Varying a nanobody against a maleylpyruvate isomerase family protein

The nanobody covers a largely helical surface, edged by loops and short strands, on a maleylpyruvate isomerase family protein from a Chloroflexota bacterium. Histidines, glycines and acidic residues lie there among hydrophobic patches.

Target sequence: MGSRAESLADKFEQAVAEFASTIERIPDEKWSAKGGSEGWTVAGVAQHVSGQFPLEMQYITAAAESKPMPSYSWDDINGMNESRAEKNSSASKADVLRELHEGAASTAAYVRGLSDEQLERTAALALAGGASVSAQQLIEGGVLIDHVLGHMKSLPS

Starting nanobody: QVQLVESGGGLVQAGGSLRLSCAASGSTFSYYSMGWYRQAPGKQRDFLAVISFSGFTIYADSVKGRFTISRDNAKNTAYLQMNSLKVEDTAVYYCAAGFIFTDAKLYWGQGTQVTVSS

Predicted complex (target, then binder):
Amino acid sequence: MGSRAESLADKFEQAVAEFASTIERIPDEKWSAKGGSEGWTVAGVAQHVSGQFPLEMQYITAAAESKPMPSYSWDDINGMNESRAEKNSSASKADVLRELHEGAASTAAYVRGLSDEQLERTAALALAGGASVSAQQLIEGGVLIDHVLGHMKSLPS
Amino acid sequence: QVQLVESGGGLVQAGGSLRLSCAASGSTFSYYSMGWYRQAPGKQRDFLAVISFSGFTIYADSVKGRFTISRDNAKNTAYLQMNSLKVEDTAVYYCAAGFIFTDAKLYWGQGTQVTVSS
């Protein structure tokens, strides 16, 4: 409920709006072609972003609510991402946009409701050798805002 | 594609300092997280530090307080300042770029050797 949570949620919503606009501008002939930096189709990269919010929320809620972080290995993350990208290599632009907006709305609502204390809470991140990471760090730079913006820049324009 | 080239490694006495650089070429550097890892012979590659596009940092406990990660987006370069070096810091140091904690698809540099002598 603090001004920090509002600012983070607004920043996330802005990133999502920019991502959606980028997707809408991608020509149909590029959408189903390989062109993302991951070796996936453009559709697969876009769906990776729109469908990742549940996993990202596991990390964020773990920190904000002082719960154990997910302990996925690098191989687990790779496997899940490759499998979903293959399954969604021909995902429609409309489905991706719908999933993006629905996932972003619920995620932004959660972030907006966080107190300053919750934003400062930490949990150990196995992929960082057990280093403590705060909920604010995860939201801003770890798993949420930077993730959307980074993949947006990897898409054809 | 992103290409990463590490530099700044070398031989240093214990207690000394080194600054590693990772020059990136290709698109989207300013939106990637940049990380440093190291690998000693016969060991797994260990996480050291990461810095995101927005500037947040995470450090492994073993180097917190001695190592500082930074980035200069205008130069497409990330840095690792290593102070108070110990013999156990001897390793090949690797730069990585990508979305290090939610996407395991990382771009890696070739590595630069750091050797700390007693």

Numbering runs sequentially along each chain, without an antibody scheme. Initially, the binder's CDR1 loop meets target G150 and K153, CDR2 covers target Q137, G141 and D146, and CDR3 reaches target H48, W74, H147 and H151. All structures and outcomes here come from computer prediction, and none from experiment. Each variant is made from the best design so far and compared with it, and its replacements are kept only if predicted binding improves.

1. What does I58M+I100L do?

Prediction: Modelled affinity stays about the same. In CDR2, M58 rests against target V133 as isoleucine did. In CDR3, L100 trades a faint touch on target W74 for packing against G142, while binder Y31 leaves target G150. Both replacements conserve hydrophobic character, which may explain the tolerance.

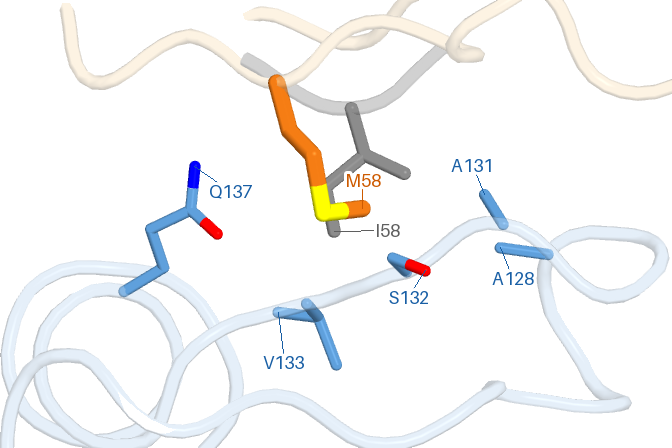
I58M near target V133 and Q137, with the old side chain gray, the new one orange and target residues blue. Only one of the repeated predictions is pictured each time, with dashes for its possible hydrogen bonds; the description keeps to bonds found in a majority of the models.

2. How does F99Y+I100L fare?

Prediction: The variant is about as likely to bind, by the model. Y99 in CDR3 keeps phenylalanine's contacts with target G150 and H151 and adds a hydrogen bond to the G150 backbone, but loses H147. L100 grazes target G142 instead of W74. Gains and losses may cancel.

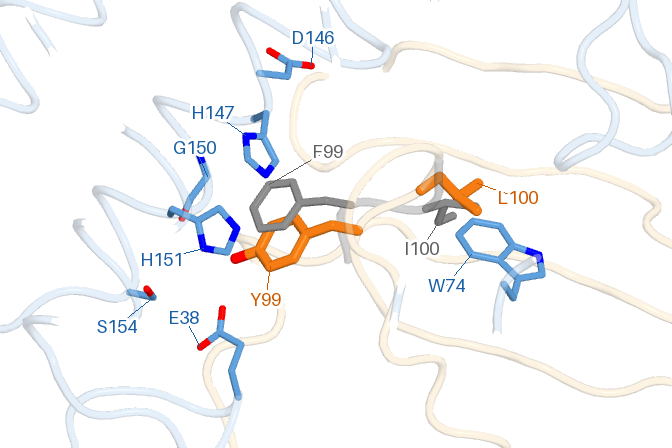
F99Y+I100L with target W74, H147, G150 and H151.

3. What follows from D103S+Y107F in CDR3?

Prediction: Expected affinity hardly moves. S103 gives up aspartate's hydrogen bonds to target H48, H147 and H151, and F107 loses tyrosine's bond to the target S37 backbone. Binder T102 picks up target H147, but the contacts do not explain why these losses cost so little.

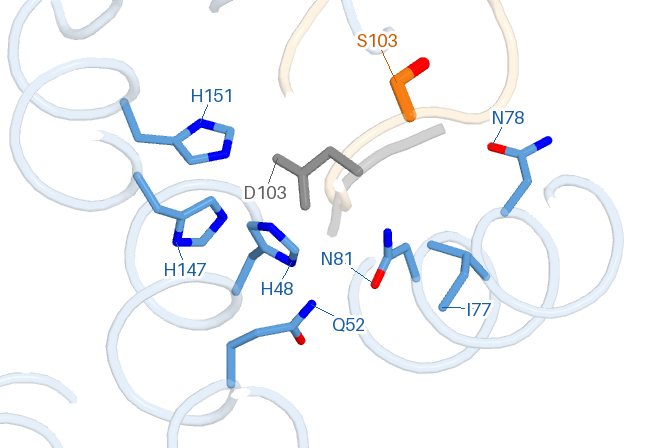
D103S among target H48, N81, H147 and H151.

4. Does Y31F+F99Y change anything?

Prediction: Binding is predicted to stay much the same. In CDR1, F31 retains target K153 but loses G150. Y99 again exchanges contact with target H147 for a hydrogen bond to the G150 backbone. Either aromatic ring seems acceptable at both positions.

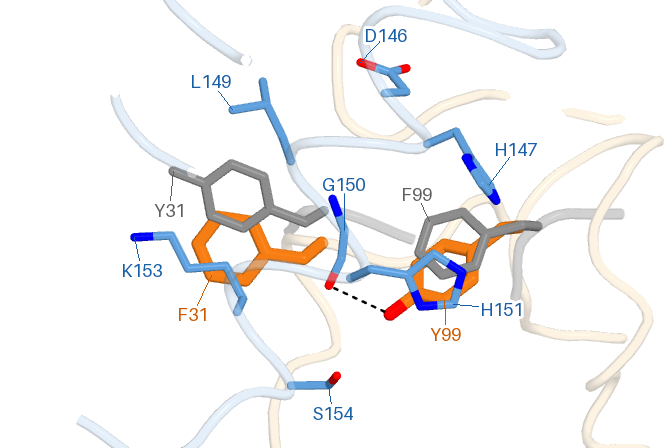
Y31F+F99Y beside target G150, H151 and K153.

5. What happens with F56V+A104S?

Prediction: The variant is predicted to bind more tightly, and both replacements are kept. In CDR2, the smaller V56 preserves contact with target Q137 and G141 and adds E140. In CDR3, A104 sat against target W74 and I77, whereas S104 lightly brushes E38, W40, W74, N78 and N81. Valine may fit more snugly, or serine may suit its partly polar surroundings; their effects are not separated.

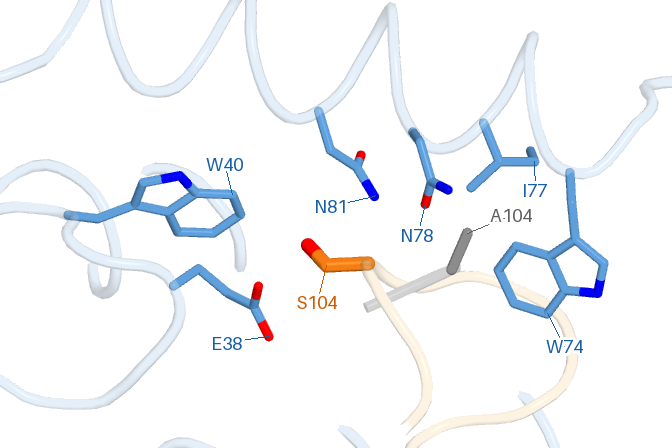
A104S near target W74, I77, N78 and N81.

6. How does V56Y+D103E compare?

Prediction: Computed affinity falls sharply. Y56 gains a hydrogen bond to target E140 but leaves Q137. E103 keeps aspartate's charge yet loses its hydrogen bonds to target H48, H147 and H151. Serine lost these too without evident harm, so the difficulty may be extra bulk at either position.

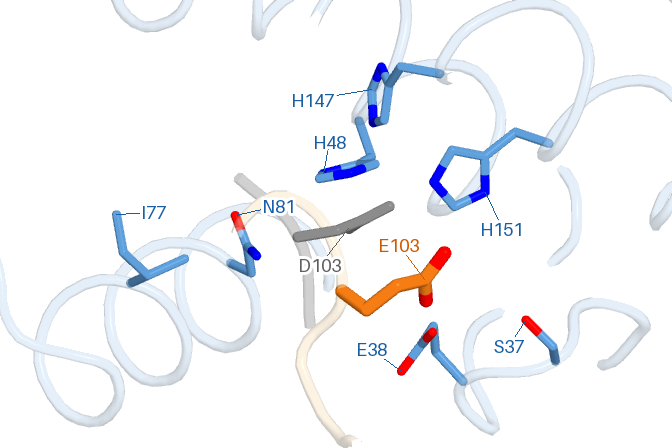
D103E among target E38, H48, H147 and H151.

7. What is the effect of I58V+T102F?

Prediction: Modelled affinity holds level. V58 still meets target V133 but loses Q137. In CDR3, F102 extends threonine's contacts with target Y59 and V143 to L55 and E56, and its backbone hydrogen bond moves from target Q52 to N81. There appears to be room for a ring.

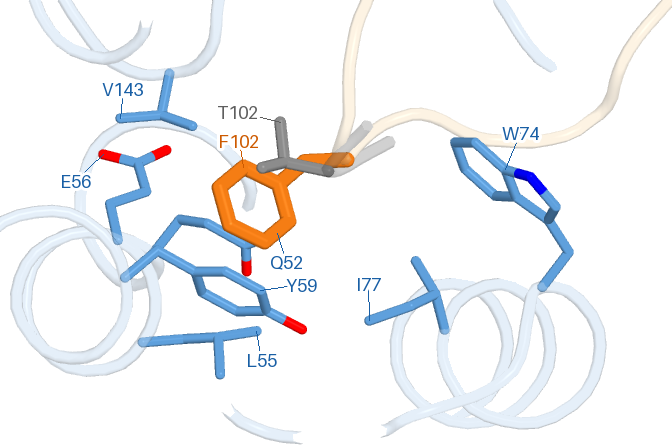
T102F with target L55, E56, Y59 and V143.

8. What comes of Y32F+I100V?

Prediction: The pair is predicted to strengthen binding and is carried forward. Where I100 only grazed target W74, V100 settles against G142, D146 and H147. In CDR1, F32 brushes target S37, whereas tyrosine had no steady partner. Binder F53 also gains target L149 and G150. The shorter valine may seat the loops better, though neither replacement is tested alone.

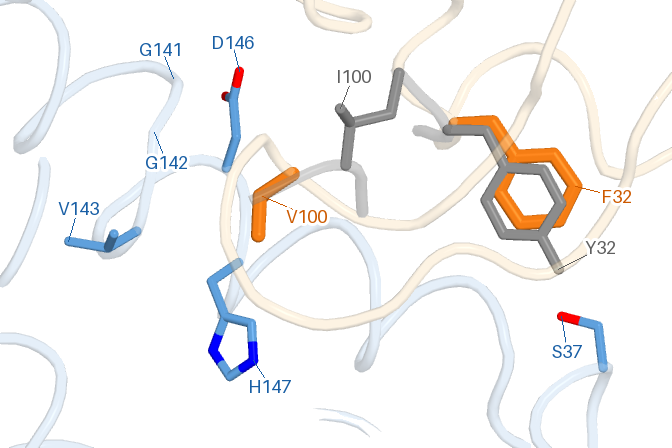
Y32F+I100V near target S37, G142, D146 and H147, with the old binder laid onto the new pose.

9. What does F53K+V56S do in CDR2?

Prediction: The variant is far less likely to bind, by the model. K53 forms a salt bridge with target D146 but abandons the ring's contacts with L149 and G150. S56 loses target E140 and G141 and scarcely reaches Q137, and the pose shifts. The charge pair apparently cannot make up for lost nonpolar packing.

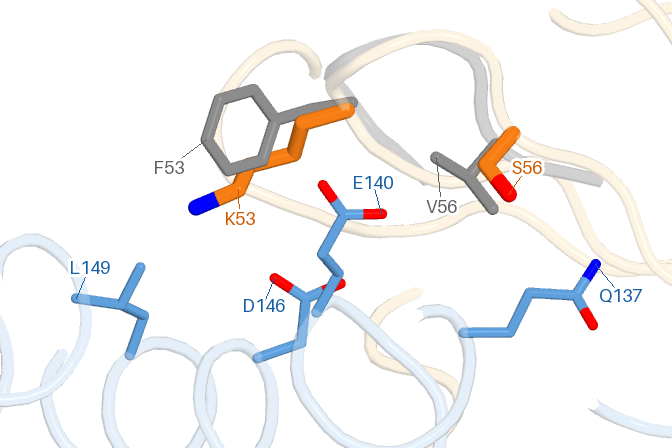
F53K+V56S near target Q137, E140, D146 and L149, with the old binder laid onto the new pose.

10. How does Y31L+T102D fare?

Prediction: It is predicted to bind much more weakly. L31 keeps target K153 but loses G150, S154 and a hydrogen bond to S37. D102 leaves threonine's hydrophobic neighbours, target Y59, L125, L127 and V143, to hydrogen-bond with H48, Q52 and H147. Its charge lies near target E56, so repulsion may compound the lost packing.

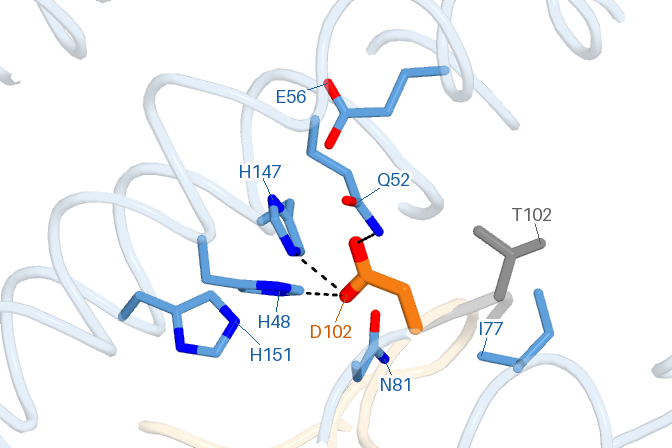
T102D among target H48, Q52, E56 and H147.

11. What happens with S52K+T102W?

Prediction: Expected affinity falls steeply. In CDR2, K52 replaces serine's hydrogen bond to target D146 with one to the G141 backbone. W102 spreads onto target L55, E56, I77 and H147, while binder F101 loses its backbone bond to target G142. Either large side chain could be disturbing its neighbours.

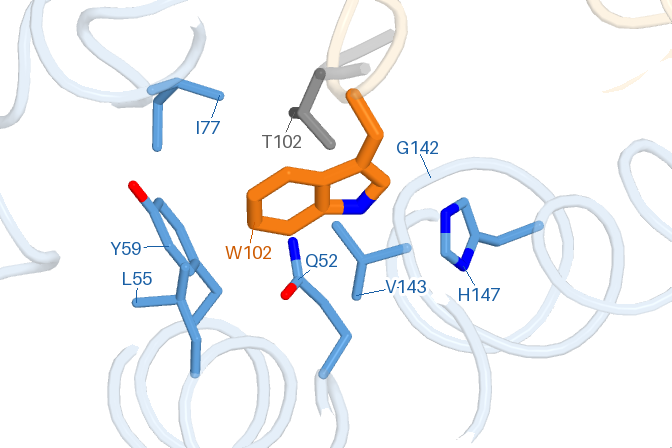
T102W near target L55, Y59, I77 and V143, with the old binder laid onto the new pose.

12. What follows from S54W+L106I?

Prediction: These replacements are predicted to weaken binding greatly. In CDR2, W54 lies against target D146 and L149, giving up serine's hydrogen bond to D146, while binder F53 loses target D146, L149 and G150. Tryptophan may be displacing its neighbour. In CDR3, I106 reaches target W74, where leucine had no steady contact.

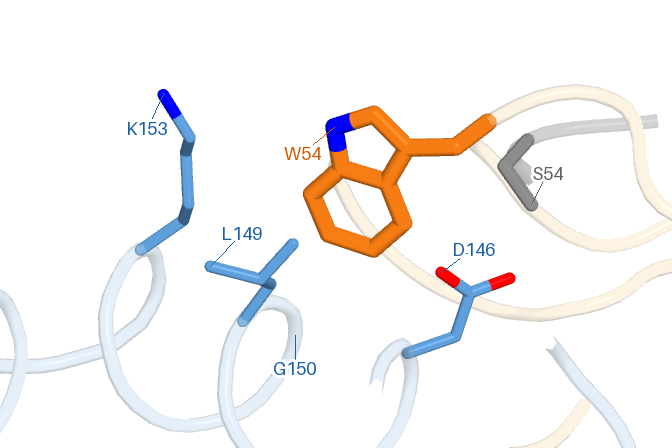
S54W beside target D146, L149, G150 and K153.

13. How does F99N+F101Y compare?

Prediction: The variant is less likely to bind, by the model. F99 covered target E38, G150 and H151, but the small, polar N99 only skims H151. Also in CDR3, Y101 stays against target G141 and G142 but loses the backbone-to-backbone bond with G142. Either loss could matter.

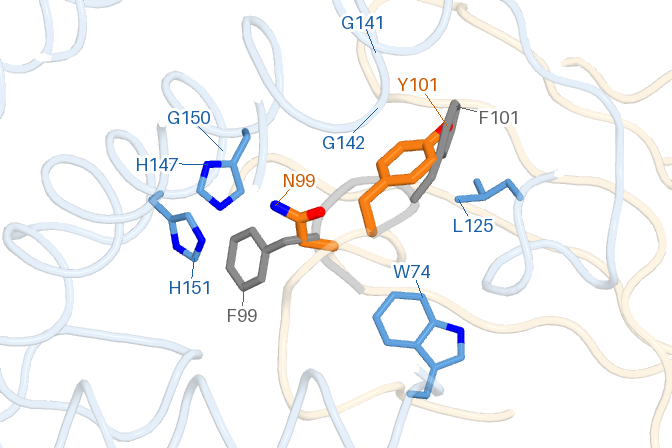
F99N+F101Y with target G141, G142, G150 and H151.

14. What does F53I do alone?

Prediction: Computed affinity rises, and I53 joins the best design so far. It keeps target D146 and L149 while releasing G150. The backbones of binder S54 and T102 gain hydrogen bonds to target D146 and Q52, respectively. A compact side chain that remains hydrophobic may let CDR2 settle more closely.

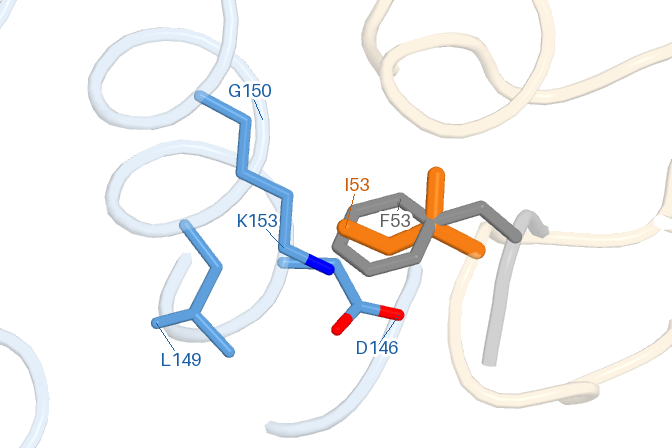
F53I beside target D146, L149 and G150.

15. What is the effect of D103S+K105R?

Prediction: Modelled affinity is essentially unchanged. S103 packs less than aspartate, but here retains hydrogen bonds to target H48 and H151 and removes a negative charge near E38. In CDR3, R105 keeps lysine's contacts with target E38 and adds a salt bridge to E82, without a net gain for the pair.

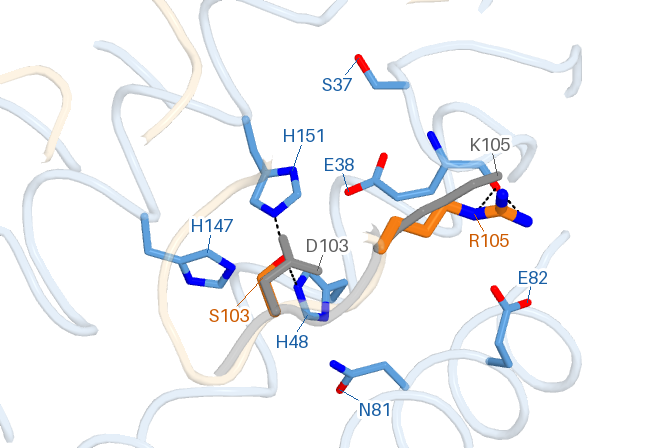
D103S+K105R with target E38, H48, E82 and H151.

16. What comes of S52F?

Prediction: The variant is predicted to bind about equally well. F52 loses serine's hydrogen bond to target D146 but covers G142 as well as G141. Glycines leave their backbone accessible to a flat ring, which may compensate.

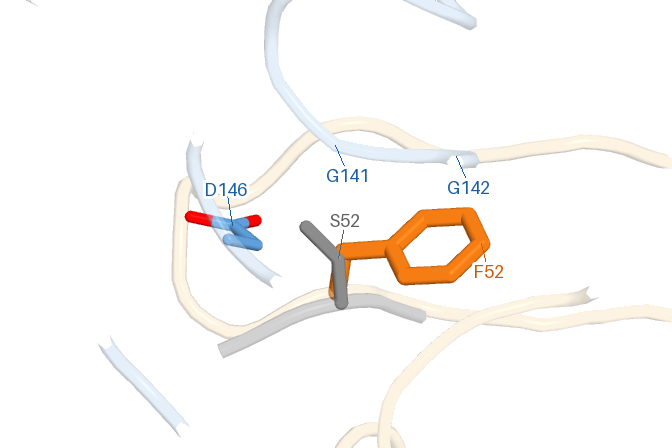
S52F beside target G141, G142 and D146.

17. Does Y107Q change anything?

Prediction: Expected affinity stays about level. Tyrosine leaned on target S37 and hydrogen-bonded to its backbone, whereas glutamine just grazes it. Binder K105 also loses its bond to the target E38 backbone, suggesting that these bonds contribute little.

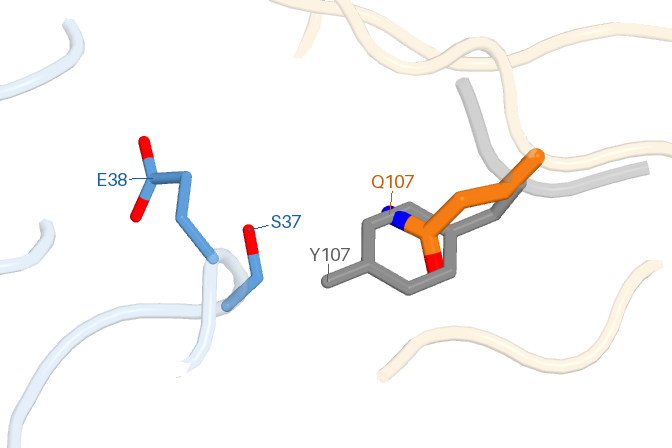
Y107Q near target S37 and E38.

18. How does F32Y+V100I fare?

Prediction: It is predicted to bind more weakly. Y32 has only a faint version of phenylalanine's contact with target S37, and I100 keeps target G142 but loses V143 and H147. This reversal of variant 8 supports that pair again, without separating its members.

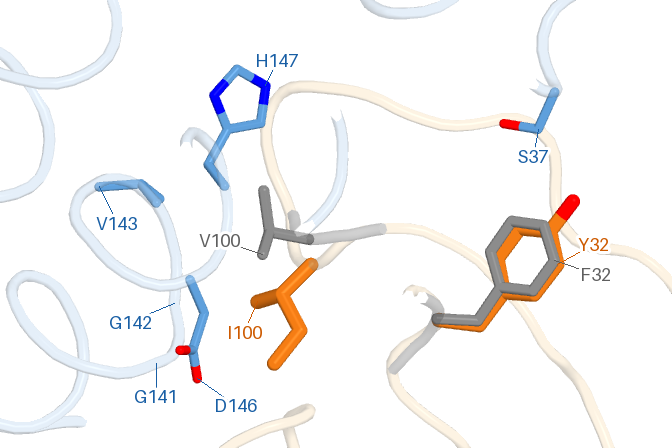
F32Y+V100I with target S37, G142, V143 and H147.

The overall best is variant 14, carrying Y32F+F53I+F56V+I100V+A104S. It is predicted to bind far more tightly than the start, with a confidently modelled interface.

Final nanobody: QVQLVESGGGLVQAGGSLRLSCAASGSTFSYFSMGWYRQAPGKQRDFLAVISISGVTIYADSVKGRFTISRDNAKNTAYLQMNSLKVEDTAVYYCAAGFVFTDSKLYWGQGTQVTVSS

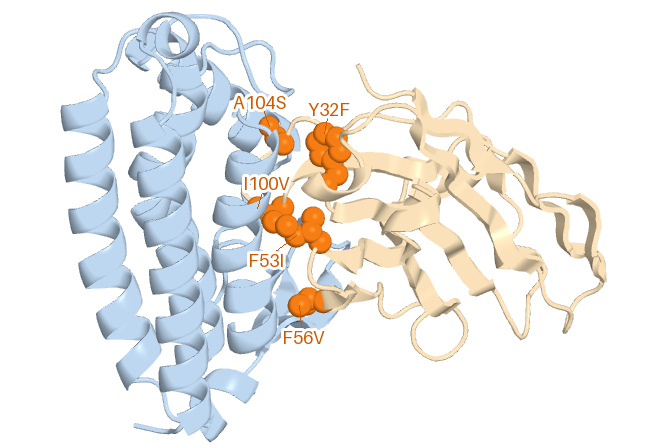
The final complex, with the target pale blue, the binder pale orange and side chains that differ from the start as orange spheres.

What does this target want from a binder? The predictions favor compact hydrophobic side chains: I53 against target D146 and L149, V56 against target Q137, E140 and G141, and V100 against target G142, V143 and H147. Only I53 is supported in isolation. V100 comes with F32, beside target S37, and V56 comes with S104, which finally hydrogen-bonds to target N78.

Around these, the predictions favor aromatic rings at binder positions 31, 99 and 101, a small hydrogen-bonding residue at 54 for target D146, threonine or phenylalanine at 102, and aspartate or serine at 103 facing the target histidines. Binder positions 52, 58 and 107 allow some variation. The replacements to avoid, all judged in pairs, are those that add charge at 52, 53 or 102, remove the ring at 31 or 99, or introduce W54, S56, Y56, Y101, W102 or E103.